The target is the sulfur carrier protein ThiS from Verrucomicrobiales.

Target sequence: MQITLNGQPHELAATRSVEQLLQDVGLGGKPVVVELNLEAIFPRDFSTTQVNDGDRVEIVTLAAGG

Starting antibody Fv, numbered sequentially along each chain: VH: EVQLVESGGVLVKPGGSLKLSCAASGFTFSDYQMSWVRQTPEKRLEWVATIKNTGSKKYYTDDVKGRFTVSRDNARNNLFLQMSHLRSEDTGIYYCSRGFLGLLFEFWGRGTTLTVSS VL: DIQMTQSPTSLSVSVGETVTITCRISENVYGYLAWYQQKEGKSPQLLVYAASNLADGVPSRFSGSGSGTQYSLKINSLQSEDFGNYYCQHHYEEPLTFGGGTKVEIK

In silico complex, binder last:
């Protein structure tokens, strides 16, 4: 399946939770802001929120350095 | 420059109703989620309500659900809070805030004071 | 609901001193913690988000740290304009909650 991740096409082998997507892209356990189809997702809900084919995902990392 | 100006706060008796307004300028209002945050006389801060960019989603703290309704007019750059069944515990300064990263309160207005007293 | 306890409740300090404010939280918020400053007679302003990121325009004398259930805000070399109230806020789940506040008074 294919999603848009930070404005770029991104291939996924299967349906993922937001948490699983974060782990797939190396951001597991890091503070982030996630918008799924323009809706901010509370971090507590990352593991129960599914990402489906055609979804638009924006991830803003909150790492030091700006 | 970002400006948020709240209005409508007055003295109201318990059980009463009131609508607060927030006029926004200096930014593209429809690009931002907006929130109401109140400060009690004891200086505690309490999140009240949040409304997404288009008004499609609204979120409320538990003790105002069913009594308060947040709304927005993107054509006129206004945020509103319709309040009913007011209680003395609703007394405080009500701030309009522009969202940051969806979950944070970046810019705050100067506030409008609501007093609920018999 | 996530309970947030700030300490100290108040403190009196001189310009140039280093101040540390602590926020203890009833549950792990995984670094999703913000700090706000409210100067006397003014509205609150965002200082720190995600535990350690400074908001735009915040002086580098402010820093946030912590993990799990305990977070701190540090003010190095406190300036006269830094007095006021400081609040922590988690941004992990609904409802969003604030700590009870810490009043910083200039001695």
């Amino acid at each position: 399946m294919q999603i848009t991740l930070n404005g770029q096409p991104h291939e996924l082998a299967a349906t993922r939770s937001v948490e699983q997507l974060l782990q797939d892209v190396g951001l597991g356990g890091k503070p982030v802001v996630v918008e799924l189809n323009l809706e901010a997702i509370f971090p507590r809900d990352f593991s129960t929120t599914q990402v489906n084919d055609g979804d638009r995902v924006e991830i803003v990392t909150l790492a030091a350095g700006g | 420059e970002v400006q948020l100006v709240e209005s409508g706060g007055v003295l109201v008796k318990p059980g009463g109703s009131l609508k607060l307004s927030c006029a926004a300028s200096g930014f593209t209002f429809s690009d931002y989620q907006m929130s109401w945050v109140r400060q009690t006389p004891e200086k505690r801060l309490e999140w009240v309500a949040t409304i997404k960019n288009t008004g499609s989603k609204k979120y409320y703290t538990d003790d105002v659900k069913g009594r308060f309704t947040v709304s927005r007019d993107n054509a006129r750059n206004n945020l509103f809070l319709q309040m009913s069944h007011l209680r003395s515990e609703d007394t405080g300064i009500y701030y309009c805030s522009r969202g940051f990263l969806g979950l944070l309160f970046e810019f705050w207005g100067r506030g409008t004071t609501l007093t609920v007293s018999s | 609901d996530i309970q947030m306890t700030q300490s100290p409740t108040s403190l009196s300090v001189s310009v140039g001193e280093t101040v540390t404010i602590t926020c203890r939280i009833s549950e792990n918020v995984y670094g999703y913690l913000a700090w706000y400053q409210q100067k006397e007679g003014k509205s609150p302003q965002l200082l720190v988000y995600a535990a350690s990121n400074l908001a735009d325009g915040v002086p580098s004398r402010f820093s946030g740290s912590g993990s799990g259930t305990q977070y701190s805000l540090k003010i190095n070399s406190l300036q006269s304009e830094d007095f006021g109230n400081y609040y922590c806020q988690h941004h992990y789940e609904e409802p969003l909650t604030f700590g009870g506040g810490t009043k910083v008074e200039i001695k």

Nothing here is measured in the lab: every structure and every effect is a computed prediction.

## Step 1

Given heavy L101I and light Y32Q, the variant is expected to fall far short of the incumbent, the starting design, in binding. Heavy Leu101 had packed against target Val33, while light Tyr32 covered target Pro31 and Pro43 and hydrogen-bonded to the Val32 backbone. No reliable pose emerges, so the responsible mutation is unclear.

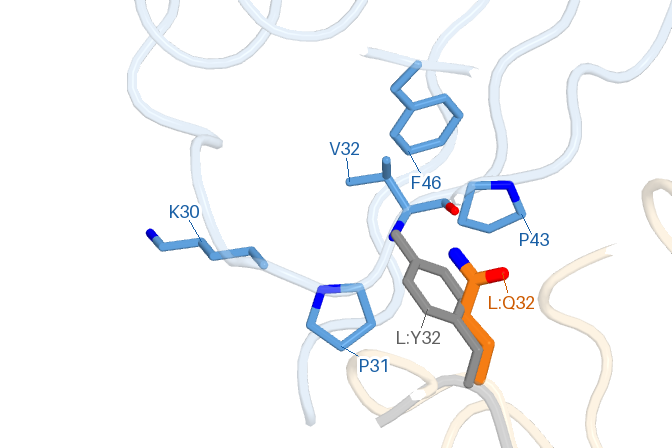
Light Y32Q overlaid on the incumbent's pose near target Pro31, Val32 and Pro43, with the old side chain gray, the new orange and the target blue. These views use one predicted model apiece and draw its polar contacts as dashes; only those that persist from model to model count as bonds in the text.

## Step 2

Heavy L103F with light N53P is predicted to be strongly stabilizing for binding. In CDR-H3, Phe103 keeps leucine's contact with target Phe42 and adds Ala40, plausibly because a ring covers more surface. Light Pro53 gives up a hydrogen bond to the target's Leu62 backbone and only grazes Leu62 through Ala64. The pair becomes the incumbent.

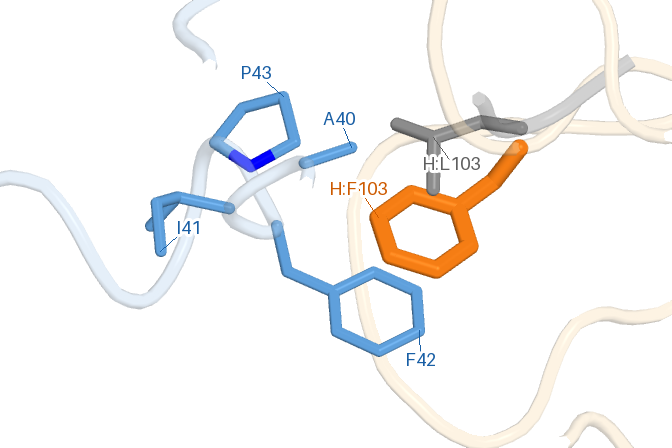
Heavy L103F beside target Ala40 and Phe42.

## Step 3

The short version for heavy N53R and light E93A: likely better binding. Heavy Arg53, in CDR-H2, exchanges a hydrogen bond to the target's Leu38 backbone for a salt bridge with Glu35. Light Ala93 still packs against target Arg44, whose salt bridge passes to light Glu27, perhaps making Glu93 dispensable. Both mutations carry forward.

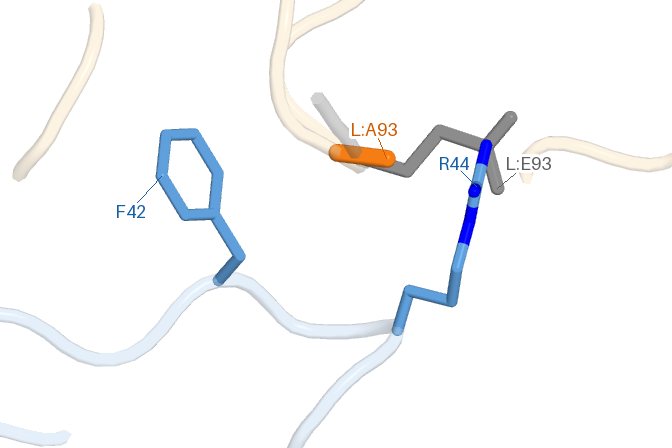
Light E93A beside target Phe42 and Arg44.

## Step 4

Predicted binding by the heavy F100H, light E94N variant resembles that of the incumbent. Heavy 100 has no stable target contact either way, and light Asn94 lies against target Phe42 as glutamate did, suggesting that this contact needs no charge. The incumbent stays.

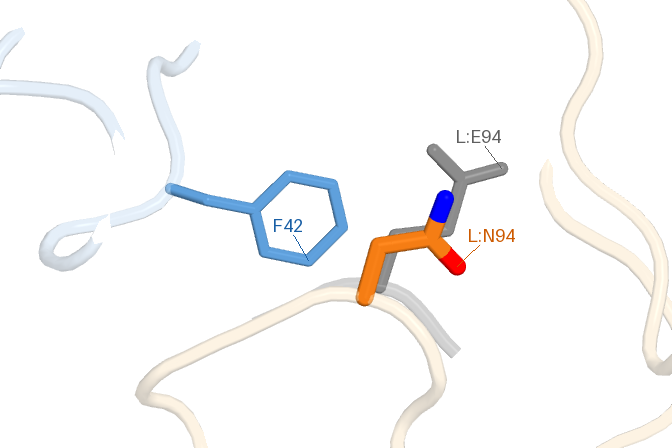
Light E94N beside target Phe42.

## Step 5

Here is the call for light Y32F/L96N: predicted binding is down. Light Phe32 preserves the packing on target Pro31, Pro43 and Leu62, but has no hydroxyl to bond with the Val32 backbone. Light Asn96 still meets target Phe42, now with a polar group in place of leucine. Either could explain the loss, and neither is kept.

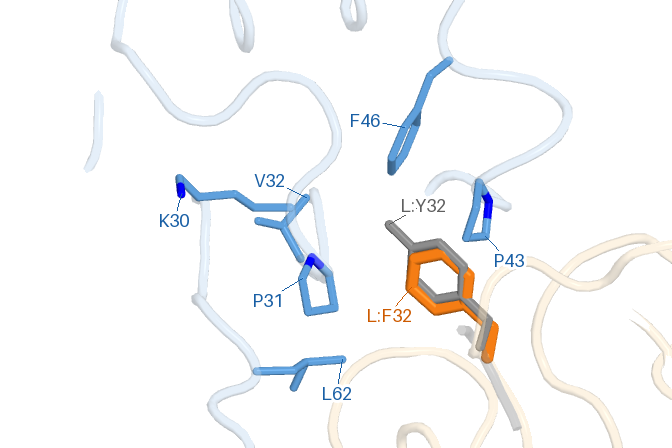
Light Y32F among target Pro31, Val32, Pro43 and Leu62.

## Step 6

In the presence of heavy K52L/F103Y and light H91S/E94N, modelled binding appears enhanced. Heavy Tyr103 retains the packing on target Ala40 and Phe42 and adds a hydrogen bond to the Ala40 backbone. Heavy Leu52 and light Asn94 keep their predecessors' contacts with target Glu39 and Phe42, respectively. Light Ser91 brushes target Pro43, where histidine also brushed Leu62. No single mutation can take the credit, and all four enter the incumbent.

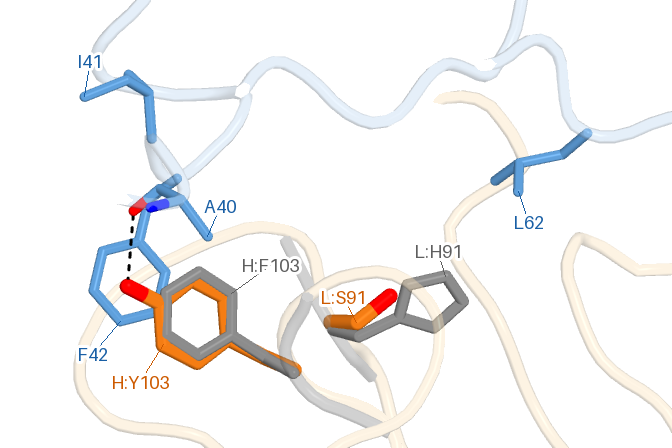
Heavy F103Y and light H91S near target Ala40, Phe42 and Leu62.

## Step 7

Given light E27D/A93W, binding is expected to fall well below the incumbent's. Light Asp27, shorter than glutamate, loses the salt bridge to target Arg44. Light Trp93 packs against that arginine as alanine did but cannot supply a countercharge, which may explain the drop.

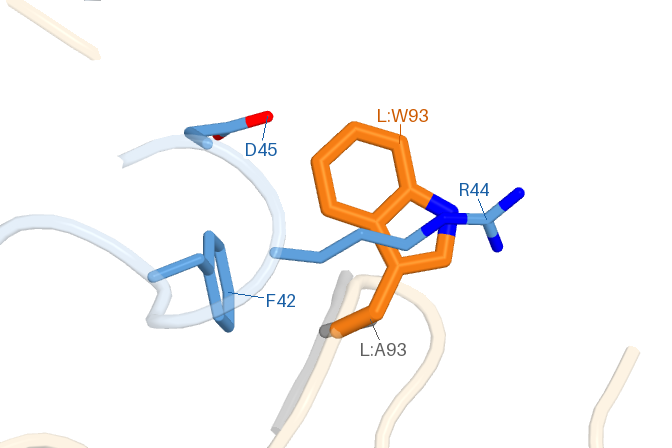
Light A93W near target Phe42, Arg44 and Asp45.

## Step 8

For light P53D/A93D, the computed verdict is strongly destabilizing. Light Asp53 abandons proline's packing on target Ala63 and Ala64. Light Asp93 gains a salt bridge with target Arg44 but sits near Asp45, which may repel it. The pose shifts, and heavy Tyr103 loses its backbone hydrogen bond.

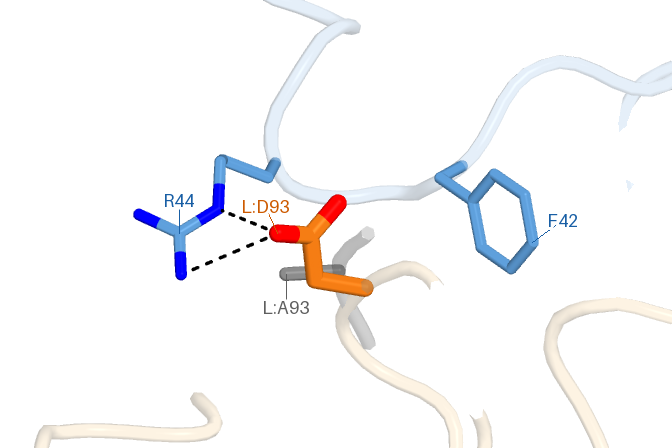
Light A93D beside target Phe42 and Arg44.

## Step 9

The short version for heavy R53Q/Y103T and light L54F/Y92W: likely much worse binding. Heavy Gln53 reduces the salt bridge with target Glu35 to a hydrogen bond, and heavy Thr103 leaves target Ala40 and Phe42 for Val33 as the pose moves. Light Trp92 preserves tyrosine's contacts with target Pro43 and Arg44, and light Phe54 newly grazes Leu62, so the heavy mutations look more suspect.

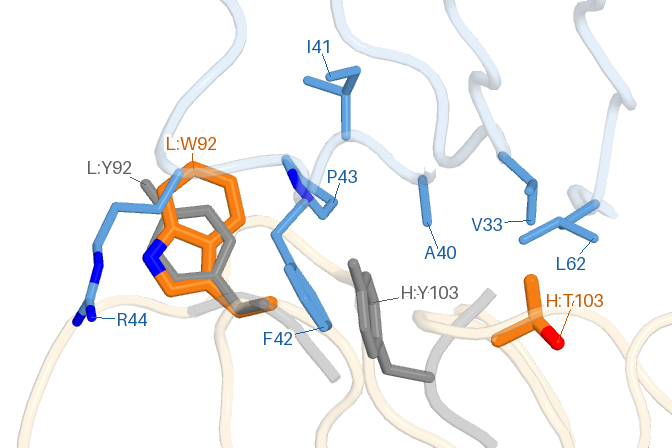
Light Y92W and heavy Y103T near target Val33, Phe42, Pro43 and Arg44.

## Step 10

Modelled binding by the heavy L101F/Y103F variant is about level with the incumbent's. Heavy Phe101 holds target Val33 but loses Leu62. Heavy Phe103 gives up the bond to the target's Ala40 backbone while packing across Ala40, Ile41 and Phe42, suggesting that the ring matters more than the hydroxyl. The incumbent stays.

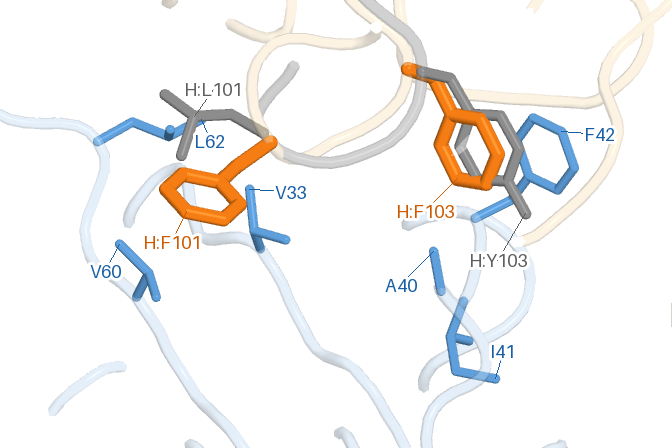
Heavy Y103F and L101F near target Val33, Ala40, Phe42 and Leu62.

## Step 11

The call for heavy Y103I and light N94I: predicted binding is sharply down. Heavy Ile103 contacts target Val33 instead of Ala40 and Phe42, so hydrophobicity alone seems unable to replace the ring. Light Ile94 keeps asparagine's contact with target Phe42, but light Leu96 loses its own.

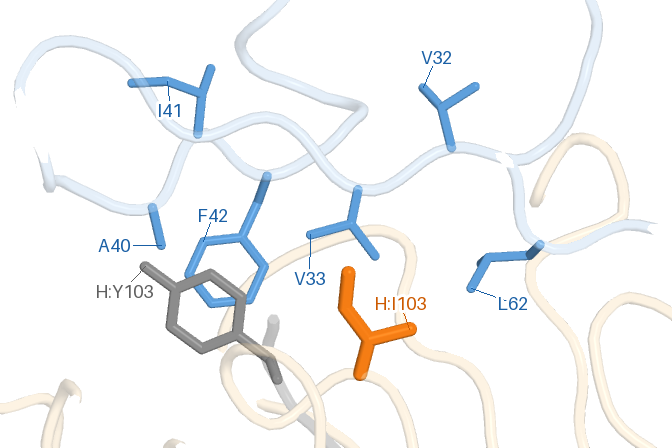
Heavy Y103I near target Val33, Ala40 and Phe42.

## Step 12

With heavy Y103K and light Y32A/S91L/L96F, computed binding appears greatly diminished. The mutations remove both tyrosines that bonded to the target's backbone and add bulk where light Ser91 and Leu96 met target Pro43 and Phe42. The complex cannot be placed with confidence, so the new contacts are unknown.

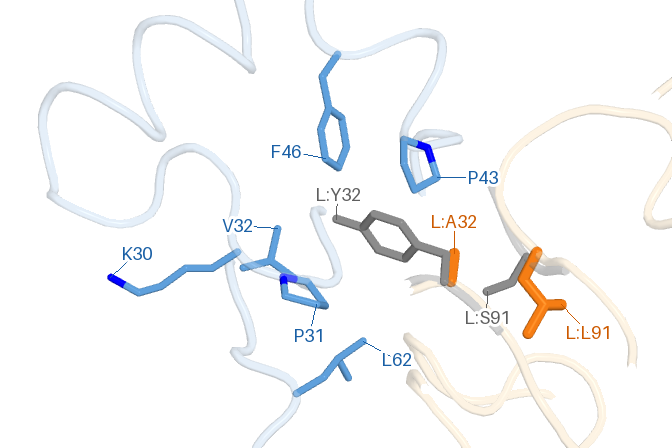
Light Y32A and S91L overlaid on the incumbent's pose near target Pro31, Val32 and Pro43.

## Step 13

Given heavy G102W and light Y32E, the variant is expected to lag far behind the incumbent. Light Glu32 keeps target Pro43 but loses Pro31 and the Val32 hydrogen bond. Heavy Trp102 packs on target Ala40 and Phe42, where glycine only skimmed Val33 and Ala40. It may crowd heavy Tyr103, which loses its backbone bond.

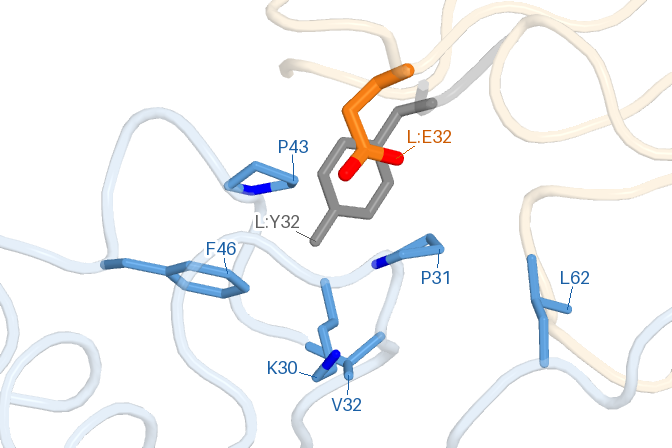
Light Y32E near target Pro31, Val32 and Pro43.

## Step 14

Heavy L52S/Y103F with light S91D/A93E is predicted to be neutral for binding. Heavy Ser52 lets go of target Glu39, and heavy Phe103 again packs on Ala40 and Phe42 without the hydrogen bond. Light Asp91, like serine, makes only glancing contact, while light Glu93 regains a salt bridge to target Arg44. Gains and losses may cancel, and the incumbent stays.

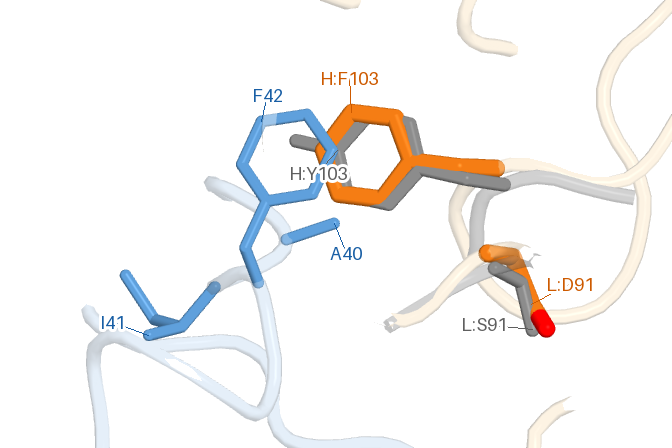
Heavy Y103F and light S91D near target Ala40, Ile41 and Phe42.

## Step 15

In short, heavy K57Y/L101M/Y103F with light Y92S likely binds much worse. Heavy Tyr57 trades a salt bridge with target Glu39 for packing on Leu38 and Glu39. Heavy Met101 moves from target Val33 to Val60, keeping Leu62. Light Ser92 retains the backbone-to-backbone bond with target Arg44 but loses the packing on Pro43 and Arg44. Heavy Phe103, still on Ala40 and Phe42, was tolerated before, so the other mutations are likelier causes.

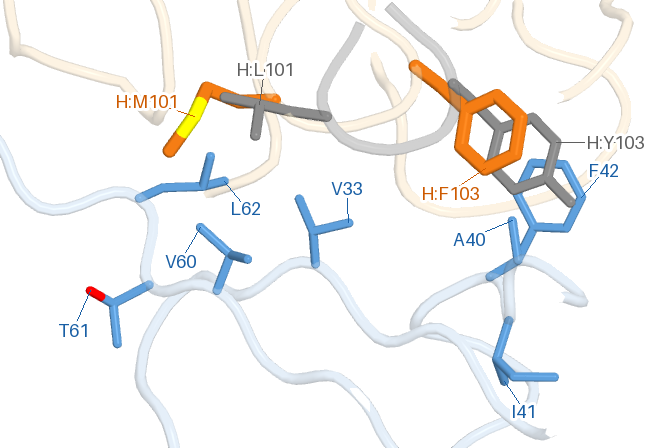
Heavy L101M and Y103F near target Val33, Phe42, Val60 and Leu62.

## Step 16

Predicted binding by the heavy K57W, light Y32D/Y49H/N94S variant trails the incumbent's by a wide margin. The replaced residues had engaged target Glu39, Pro31 through Val32 plus Pro43, Leu62 and Phe42, respectively. With no dependable pose, the loss cannot be traced to any one of them.

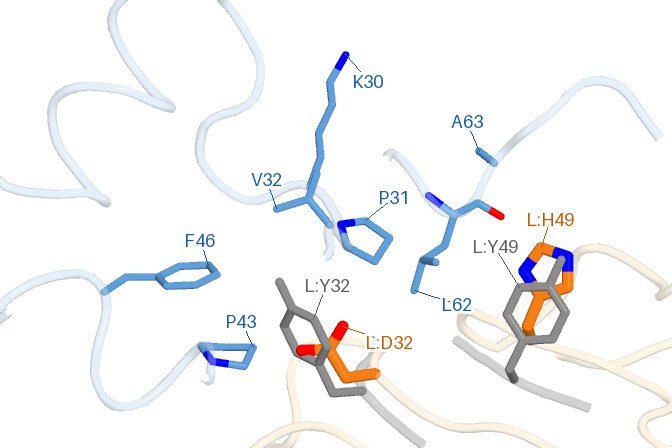
Light Y32D and Y49H overlaid on the incumbent's pose near target Pro31, Pro43 and Leu62.

## Step 17

Here is the call for heavy Y103I and light Y49W: predicted binding is far down. Light framework Trp49 adds target Ala64 to tyrosine's Leu62 contact, but heavy Ile103 again leaves target Ala40 and Phe42 for Val33, and the pose shifts. The repeat with a different partner mutation points toward Ile103.

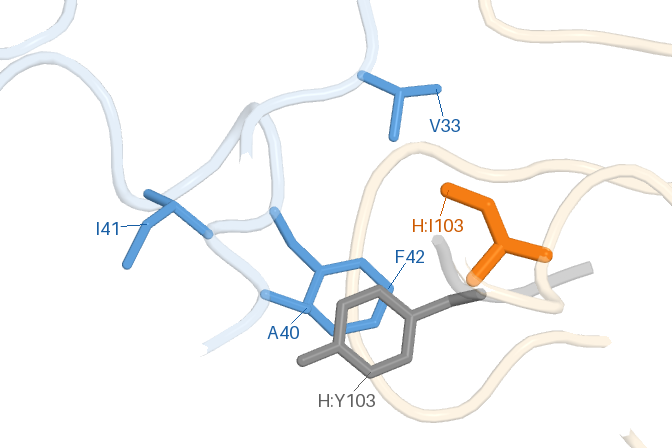
Heavy Y103I near target Val33, Ala40 and Phe42.

## Step 18

In the presence of heavy Q33M and light N94L, modelled binding appears much diminished. Heavy Met33, in CDR-H1, packs against target Glu35 and Ala40, where glutamine only brushed Ala40, and light Leu94 stays on target Phe42. Meanwhile heavy Tyr59 loses Phe42 and heavy Tyr103 its backbone bond, so the new side chains may unsettle their neighbors.

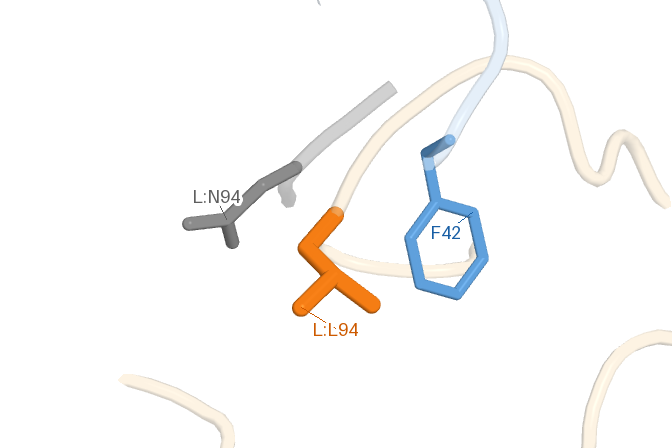
Light N94L beside target Phe42.

## The final design

The best design is the incumbent from step 6, with heavy K52L/N53R/L103Y and light N53P/H91S/E93A/E94N. It is predicted to bind far better than the start, with a confidently modelled interface.

Final sequence: VH: EVQLVESGGVLVKPGGSLKLSCAASGFTFSDYQMSWVRQTPEKRLEWVATILRTGSKKYYTDDVKGRFTVSRDNARNNLFLQMSHLRSEDTGIYYCSRGFLGYLFEFWGRGTTLTVSS VL: DIQMTQSPTSLSVSVGETVTITCRISENVYGYLAWYQQKEGKSPQLLVYAASPLADGVPSRFSGSGSGTQYSLKINSLQSEDFGNYYCQHSYANPLTFGGGTKVEIK

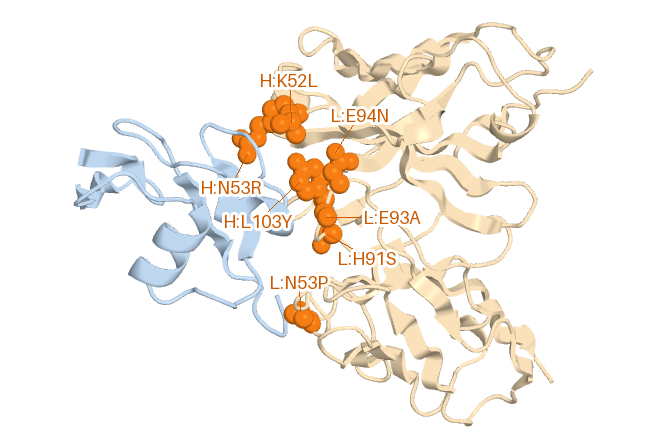
The final complex, with the target pale blue, the binder pale orange and side chains that differ from the start as orange spheres.

## What the target wants

The predictions favor an aromatic ring at heavy 103, Tyr or Phe, against target Ala40 and Phe42, with heavy Tyr59 and light Asn94 and Leu96 also surrounding Phe42. They favor light Tyr32, which combines proline packing with a backbone hydrogen bond, and a ring at light 92 over target Pro43 and Arg44. Heavy Leu101 and light Tyr49, Ala50 and Pro53 provide largely nonpolar cover for target Val33 and Leu62 through Ala64.

The favored charges are complementary: heavy Arg53 for target Glu35, heavy Lys57 for target Glu39, and light Glu27 for target Arg44. A further acid at light 93 seems optional.

The predictions argue against losing the ring at heavy 103, replacing light Tyr32, shortening light Glu27, or putting Ile or Leu at light 94. Every such variant fares worse, though each also carries other mutations.